# Side-chain swaps in a minibinder against a putative NAD(P)H nitroreductase

The target is a putative NAD(P)H nitroreductase from Bacillaceae.

Target sequence: MIATKSIVDVIRERTSVKTGYIDKEVSQELILSLLENAVWAPTHGVREPWRFIFVSGERKEAFIETILQCHPVNNHENVRSKFDNVPAFLVVVMNEDPRQKVWEEDFAATSCMLQNLQLLAWNQDLGMVWKTPNHIYDPKFRHALGVEGGEKIVGVLNIGYFDKEIVAKKARKRVKPAEIMSAF

Starting binder sequence: MKEIIKKMFEEARKNEDRAIELAYIYKKFPDTDVKVFIDRFKGNYGFDASPYEEEFREFLKLFLEEIEKKV

The predicted pose of the binder on its target:
């Protein structure tokens, strides 16, 4: 596997892929290979507070059903439409420490790991979007996924290869850092 | 139910996702000094439950029971 883009280009070009997924399998083996590198994010005490649940193929329908159980029946068609075309999902779960500082450190580490993953995927033309829908807090969804007390669903990544013609990055500016930095 | 516990529920309703998260941490770590959970609740809601440690323990227990009924 050969990287054809600079790290700066990947960081600037990566965008959340919400639509435009194509019908191409996303294997667990591929996701594991990306994760092998993504987990080299900084993590205090080398706690590595994350774990993963991969969803693809025949397991996708059962996963969508667990989501629907968190929504009123009259909204099921609308909710389902958001997931039907997504080839794969990665549920990212984090250990939660009751001490606020440890929790913040672990959440920061997990977030760094997730950004590494998104950049690595983008470098291989694999699209992602990190979603935090309200149902990640729902006890029914947590229970269905085997998420226990002392664990947080940090998010669900929608994952898929995508049509670059459909997924056009809209121009968006960032505030220049010089405008929000001061000297001590 | 004591009035102060009712107030704790009222605070939790302002952002239930935060309260659910706190309750599930408590479920895993019930022997942790309750002051740790009180500090997080204060950070989340601005409500200082430090004078009410026993009532706050009862609140966490009741809230966890409520959210688990939905499972």
């Amino acid at each position: 596997m050969i990287a054809t883009k600079s790290i700066v280009d990947v960081i600037r070009e990566r965008t959340s892929v919400k639509t435009g997924y194509i019908d191409k399998e996303v294997s667990q083996e591929l996701i594991l290979s990306l994760l092998e590198n993504a987990v080299w994010a900084p993590t205090h005490g080398v706690r590595e507070p994350w774990r993963f649940i991969f969803v693809s193929g025949e397991r996708k329908e059962a996963f969508i059903e667990t989501i629907l159980q968190c929504h009123p029946v009259n909204n099921h068609e609308n909710v389902r439409s958001k997931f039907d075309n997504v080839p794969a999902f990665l549920v990212v779960v984090m250990n939660e420490d009751p001490r606020q500082k440890v929790w913040e450190e672990d959440f920061a580490a997990t977030s760094c790991m997730l950004q590494n993953l998104q950049l690595l995927a983008w470098n291989q033309d694999l699209g992602m979007v990190w979603k935090t829908p309200n149902h990640i807090y729902d006890p029914k969804f947590r229970h269905a996924l085997g998420v226990e007390g002392g664990e947080k669903i940090v998010g669900v990544l929608n994952i898929g290869y995508f049509d670059k013609e459909i997924v056009a990055k809209k121009a968006r500016k960032r505030v220049k850092p010089a405008e929000i930095m001061s000297a001590f | 139910m004591k009035e102060i516990i009712k107030k704790m529920f009222e605070e939790a309703r302002k952002n239930e996702d935060r309260a659910i998260e706190l309750a599930y941490i408590y479920k895993k770590f019930p022997d942790t000094d309750v002051k740790v959970f009180i500090d997080r609740f204060k950070g989340n809601y601005g409500f200082d439950a430090s004078p009410y440690e026993e009532e706050f323990r009862e609140f966490l227990k009741l809230f966890l029971e409520e959210i688990e009924k939905k499972v």

All structures and binding effects described here are computed predictions, not experimental findings.

## Round 1: Lys28 to Asn

Lys28, in the binder's second helix, lies against the target's loop residues Gly149 and Gly150. Should a swap to Asn go into affinity maturation?

Prediction: No; it seems to undermine binding, so the starting design remains the current lead. Asn28 cannot be placed reliably. Lysine's long hydrocarbon stem probably covers the exposed glycine backbone in a way that the shorter, polar asparagine cannot.

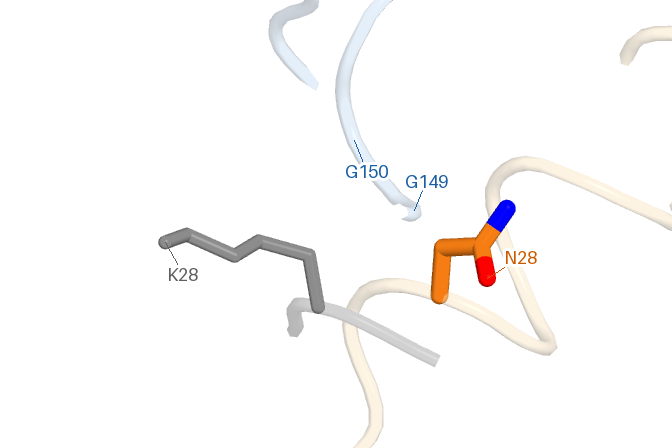
Lys28 to Asn beside target Gly149 and Gly150, with the old side chain gray, the new one orange and the target's residues blue. Only one of the repeated predictions is pictured each time, with dashes for its possible hydrogen bonds; some don't hold up in repeat predictions, and the text doesn't count them.

## Round 2: Val36 to Trp

Val36, in the binder's third helix, touches Pro98 in a target loop. Would the Trp variant be expected to bind better or worse than the current lead?

Prediction: Much worse; modelled binding drops sharply, and Val36 stays. The variant has no dependable bound structure, but a likely explanation is that the bulky indole does not fit a space suited to valine.

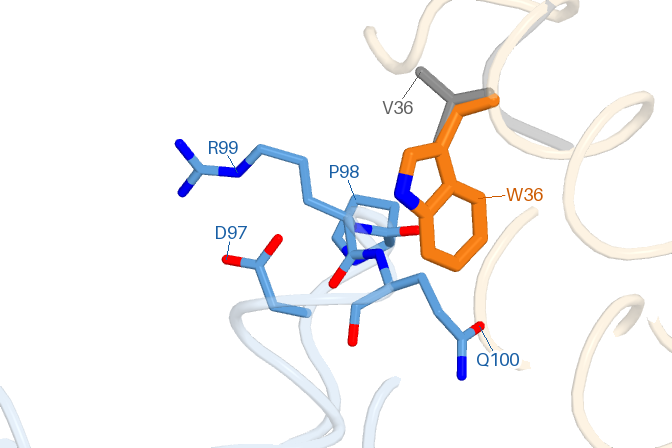
Val36 to Trp, laid onto the earlier design's pose, with target Asp97, Pro98, Arg99 and Gln100.

## Round 3: Phe29 to Tyr

Phe29 sits in a binder loop and also rests on target Pro98. Does swapping it for Tyr sacrifice predicted binding strength?

Prediction: Yes, computed strength is lost, and the swap is dropped. The tyrosine's contacts are uncertain. Its only addition is a hydroxyl, which may crowd a neighbour or be shielded from water without finding a hydrogen-bond partner.

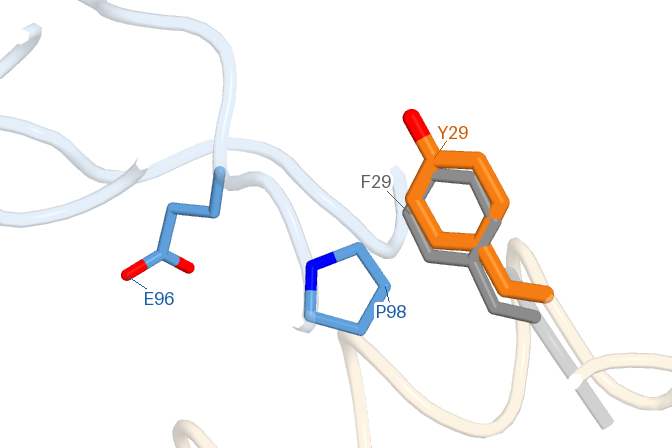
Phe29 to Tyr, with target Glu96 and Pro98.

## Round 4: Glu21 to Ala

Glu21, in the binder's second helix, forms a salt bridge with target Lys152 but also presses against the like-charged target Glu96. What does a swap to Ala do to modelled affinity?

Prediction: It lowers predicted affinity greatly, so Glu21 stays. No trustworthy pose emerges. Alanine removes both the repulsion and the attraction, and the result suggests that the salt bridge and packing are worth more than the nearby negative charge costs.

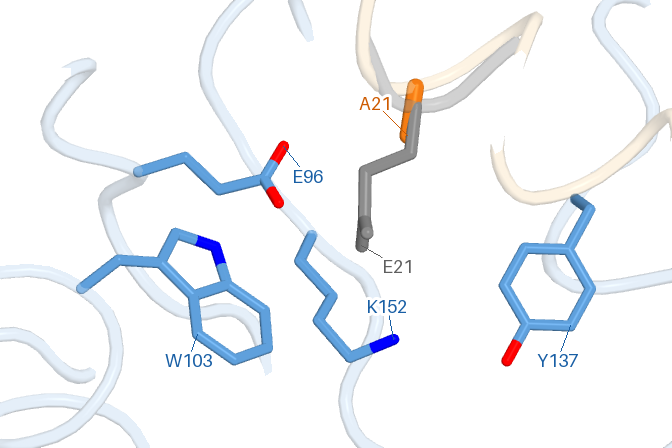
Glu21 to Ala, with target Glu96, Trp103, Tyr137 and Lys152.

## Round 5: Asp17 to Phe

Asp17, in the binder's second helix, contacts Tyr137 on a target helix. Does a swap to Phe belong in affinity maturation?

Prediction: Yes; it is expected to boost binding, and this variant becomes the current lead. Phe17 lies against target Asn134 as well as Tyr137, while binder Glu21 shifts its packing from target Glu96 to Trp103. An aromatic ring probably covers this patch better than a small carboxylate, which is costly to pull out of water.

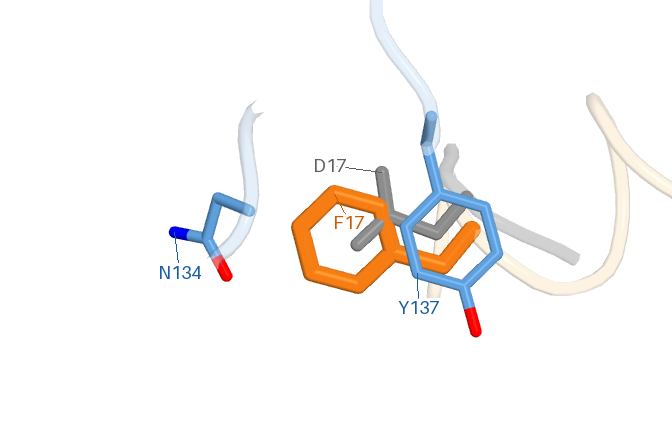
Asp17 to Phe, with target Asn134 and Tyr137.

## Round 6: Ile25 to Tyr

Ile25, in the binder's second helix, nestles against target Glu96 and Pro98. Suppose you are deciding whether to order the Tyr variant. Should you expect it to bind better or worse than the current lead?

Prediction: Far worse; computed binding falls steeply, and the lead keeps Ile25. Where the tyrosine would sit is unresolved, though its long ring may be too much for the space beside the target loop.

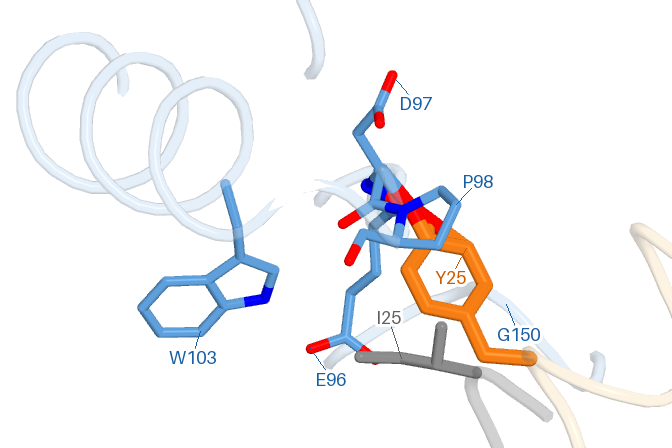
Ile25 to Tyr, with target Glu96, Asp97, Pro98, Trp103 and Gly150.

## Round 7: Ile25 to His

Here binder Ile25, with its contacts to target Glu96 and Pro98, gives way to a ring smaller than tyrosine's. Does His cost the binder any predicted strength?

Prediction: Yes, a great deal of modelled strength is sacrificed, and the lead is unchanged. Again there is no reliable complex to inspect. Flat, polar histidine is plausibly a poor substitute for a branched hydrocarbon.

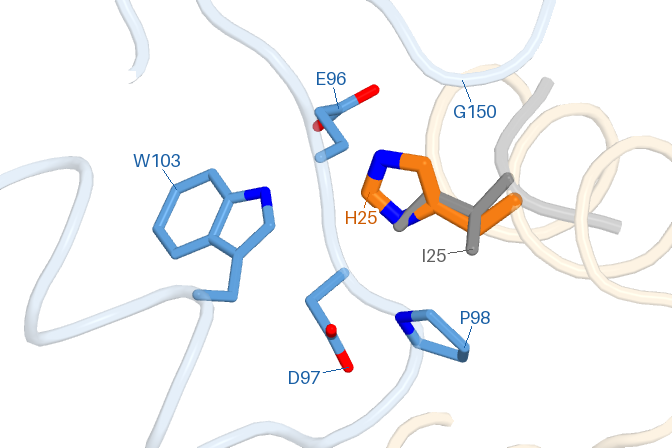
Ile25 to His, laid onto the earlier design's pose, with target Glu96, Asp97, Pro98, Trp103 and Gly150.

## Round 8: Phe29 to Ile

This swap replaces the ring of binder Phe29, which meets target Pro98, with a branched aliphatic group. What happens to computed affinity?

Prediction: It is expected to fall a long way, so the swap is set aside. Ile29 has no well-defined placement. Aromatic faces pack favorably against proline rings, so hydrophobic character without that flat face or reach may be insufficient.

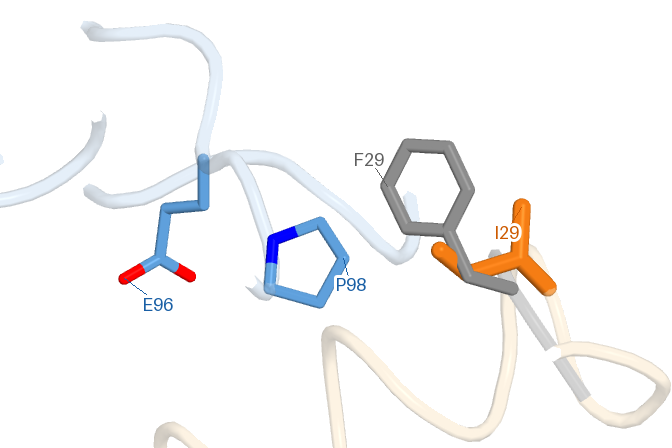
Phe29 to Ile, with target Glu96 and Pro98.

## Round 9: Gly43 to Asn

Gly43, in the binder's third helix, makes no consistent contact with the target. Should a swap to Asn be taken into affinity maturation?

Prediction: Yes; modelled binding improves, and Asn43 joins Phe17 in the current lead. The new residue leans on target Gln100 and hydrogen-bonds to it. Amides can both donate and accept hydrogen bonds, and the gain likely comes from reaching a polar partner that glycine cannot.

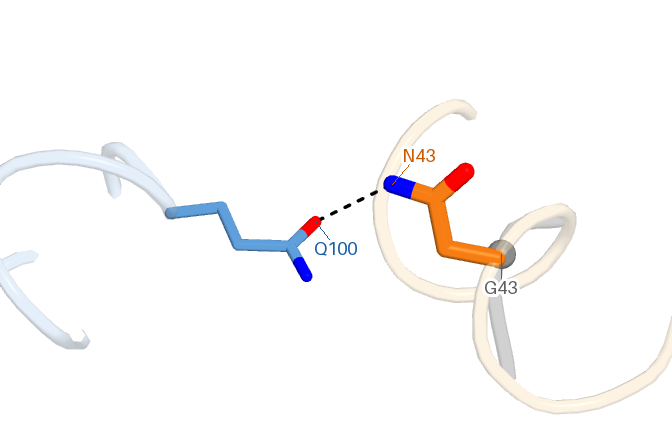
Gly43 to Asn, with target Gln100.

## Round 10: Arg40 to Leu

From the binder's third helix, Arg40 hydrogen-bonds to the backbone of target Asp97 and Pro98 and lies along target Gln100 and Trp103. If you ordered the Leu variant, would you expect better or worse binding than the current lead's?

Prediction: Much worse; predicted binding drops heavily, and Arg40 is retained. The variant's bound arrangement is uncertain. Leucine's side chain is shorter and cannot donate hydrogen bonds, so it presumably loses arginine's hold on the target backbone.

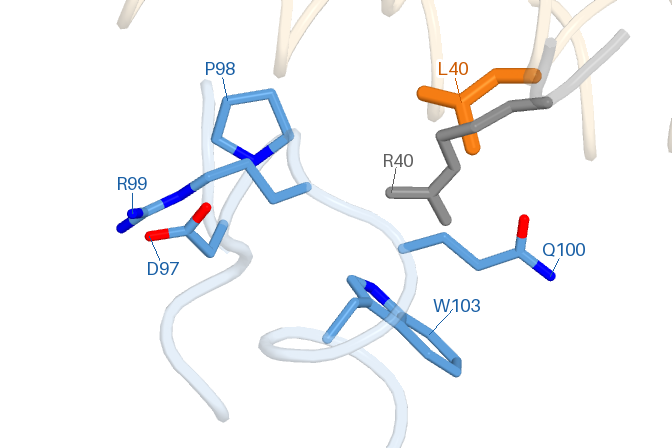
Arg40 to Leu, with target Asp97, Pro98, Arg99, Gln100 and Trp103.

## Round 11: Ile25 to Leu

Binder Ile25, against target Glu96 and Pro98, is exchanged for an isomer that branches one carbon farther from the backbone. Does Leu sacrifice modelled binding strength?

Prediction: Yes, the computed loss is large, and Ile25 stays. With no credible pose, contacts cannot explain so big an effect from so small a change. Taken with Tyr and His, it suggests that the site depends on isoleucine's particular shape.

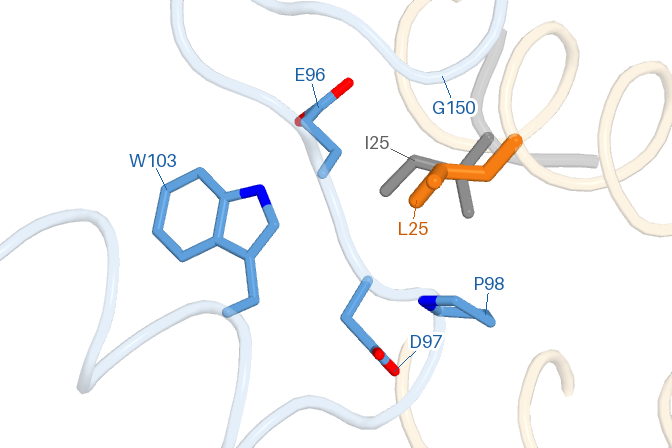
Ile25 to Leu, with target Glu96, Asp97, Pro98, Trp103 and Gly150.

## Round 12: Phe37 to Met

Phe37, in the binder's third helix, presses on target Pro98. How does a swap to Met affect predicted affinity?

Prediction: It lowers modelled affinity sharply, so the lead keeps Phe37. Met37 only grazes target Pro98. A slim, flexible chain apparently cannot replace the broad, rigid surface that the ring offers the proline.

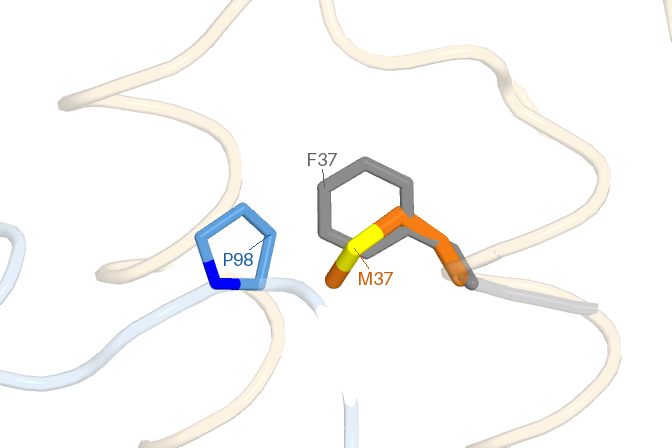
Phe37 to Met, with target Pro98.

## Round 13: Val71 to Phe

Val71, at the binder's C-terminus, touches Pro139 and His143 on a helical stretch of the target. Should a swap to Phe go into affinity maturation?

Prediction: It is optional; computed binding seems about the same, and the lead keeps Val71. Phe71 touches the same target residues. Elsewhere, binder Glu21 gains packing with target Lys152, and binder Ile67 with target Pro139. Binder Tyr24 gains a hydrogen bond to the backbone of target Tyr137 but loses touch with target Gly149. These shifts bring no clear net benefit, perhaps because a mobile chain end gains little from extra bulk.

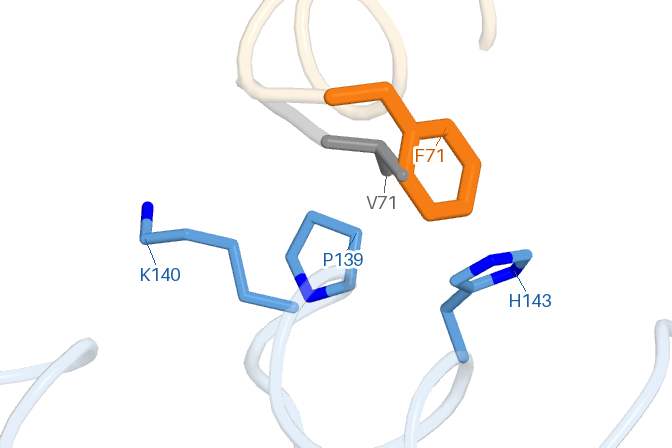
Val71 to Phe, with target Pro139, Lys140 and His143.

## Round 14: Phe29 to Trp

Binder Phe29, in its loop beside target Pro98, is exchanged for a larger aromatic residue. What does Trp do to the expected affinity?

Prediction: Nothing meaningful; predicted affinity holds steady, and Phe29 remains in the lead. Trp29 still rests on target Pro98. Binder Lys27 picks up target Gly149, and binder Glu21 trades packing against target Trp103 for Tyr137 and Lys152. Read alongside Ile and Tyr, this suggests that the position needs an aromatic face and accepts a wider one, but tolerates a hydroxyl at the ring's tip poorly.

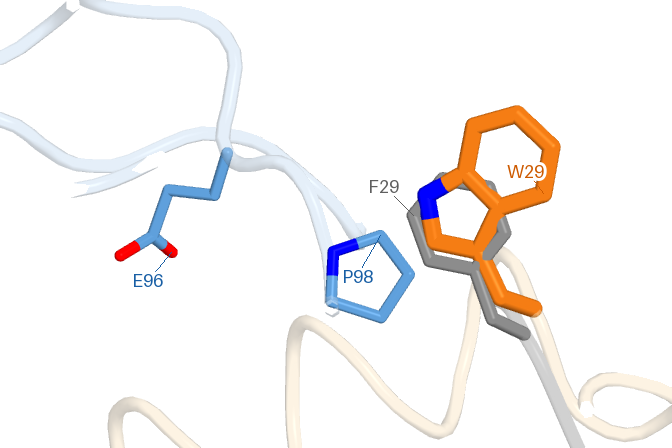
Phe29 to Trp, with target Glu96 and Pro98.

## Round 15: Phe63 to Leu

Phe63, in the binder's fourth helix, has no lasting contact with the target. Does a swap to Leu give up any computed binding strength?

Prediction: No, predicted strength improves, and the variant becomes the current lead. Leu63 has no steady hold on the target either, although binder Lys27 now touches target Gly149. That contact also appears with Trp29 without a net gain, so the contacts do not really explain the result. A subtle repacking of the binder's helices is one possibility.

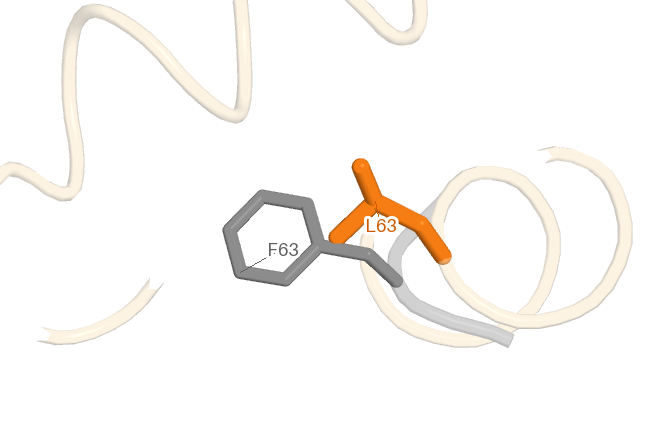
Phe63 to Leu, with no target residue near enough to be drawn.

## The resulting design

The best design in the series combines Asp17 to Phe, Gly43 to Asn and Phe63 to Leu, and it is predicted to bind far better than the starting design. Its interface is modelled with confidence.

Final binder sequence: MKEIIKKMFEEARKNEFRAIELAYIYKKFPDTDVKVFIDRFKNNYGFDASPYEEEFREFLKLLLEEIEKKV

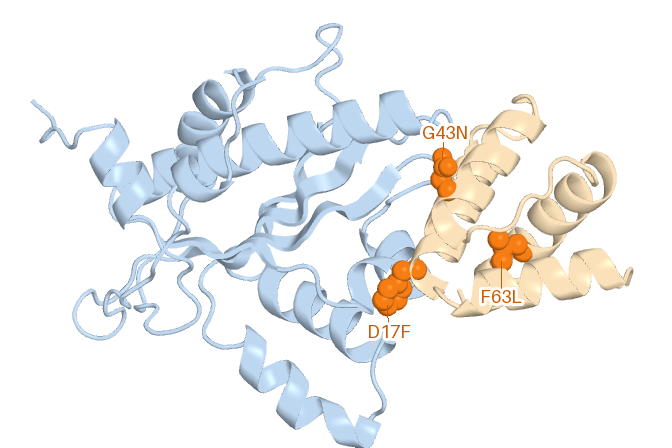
The whole final complex, with the target pale blue, the binder pale orange and the side chains that differ from the start as orange spheres.

## What this target wants from a binder

The predictions favor a closely fitted, largely nonpolar cup around target Pro98, formed by binder Ile25, Phe29, Thr32, Val36 and Phe37. Among the residues tried, they prefer isoleucine at 25, compact valine at 36, phenylalanine at 37, and either Phe or Trp at 29.

Around that cup, they favor polar groups with specific partners: binder Arg40 for the target backbone at Pro98, binder Glu21 for target Lys152, and binder Asn43 for target Gln100. They also favor an aromatic ring at binder position 17, over target Asn134 and Tyr137, and the long Lys28 against target Gly149 and Gly150. Binder Tyr24 meets those glycines and target Arg142, but like Thr32 it is not varied, so its preferences are unknown. Binder position 71 accepts Val or Phe, and Leu is preferred to Phe at 63, outside the contact surface.

The swaps to avoid, according to the predictions, are those that remove the charged side chains at binder positions 21 and 40, shorten Lys28, or disturb the cup through bulk at 36, a hydroxyl at 29, or the loss of a ring at 29 or 37. Even a swap as conservative as Ile25 to Leu carries a large predicted cost.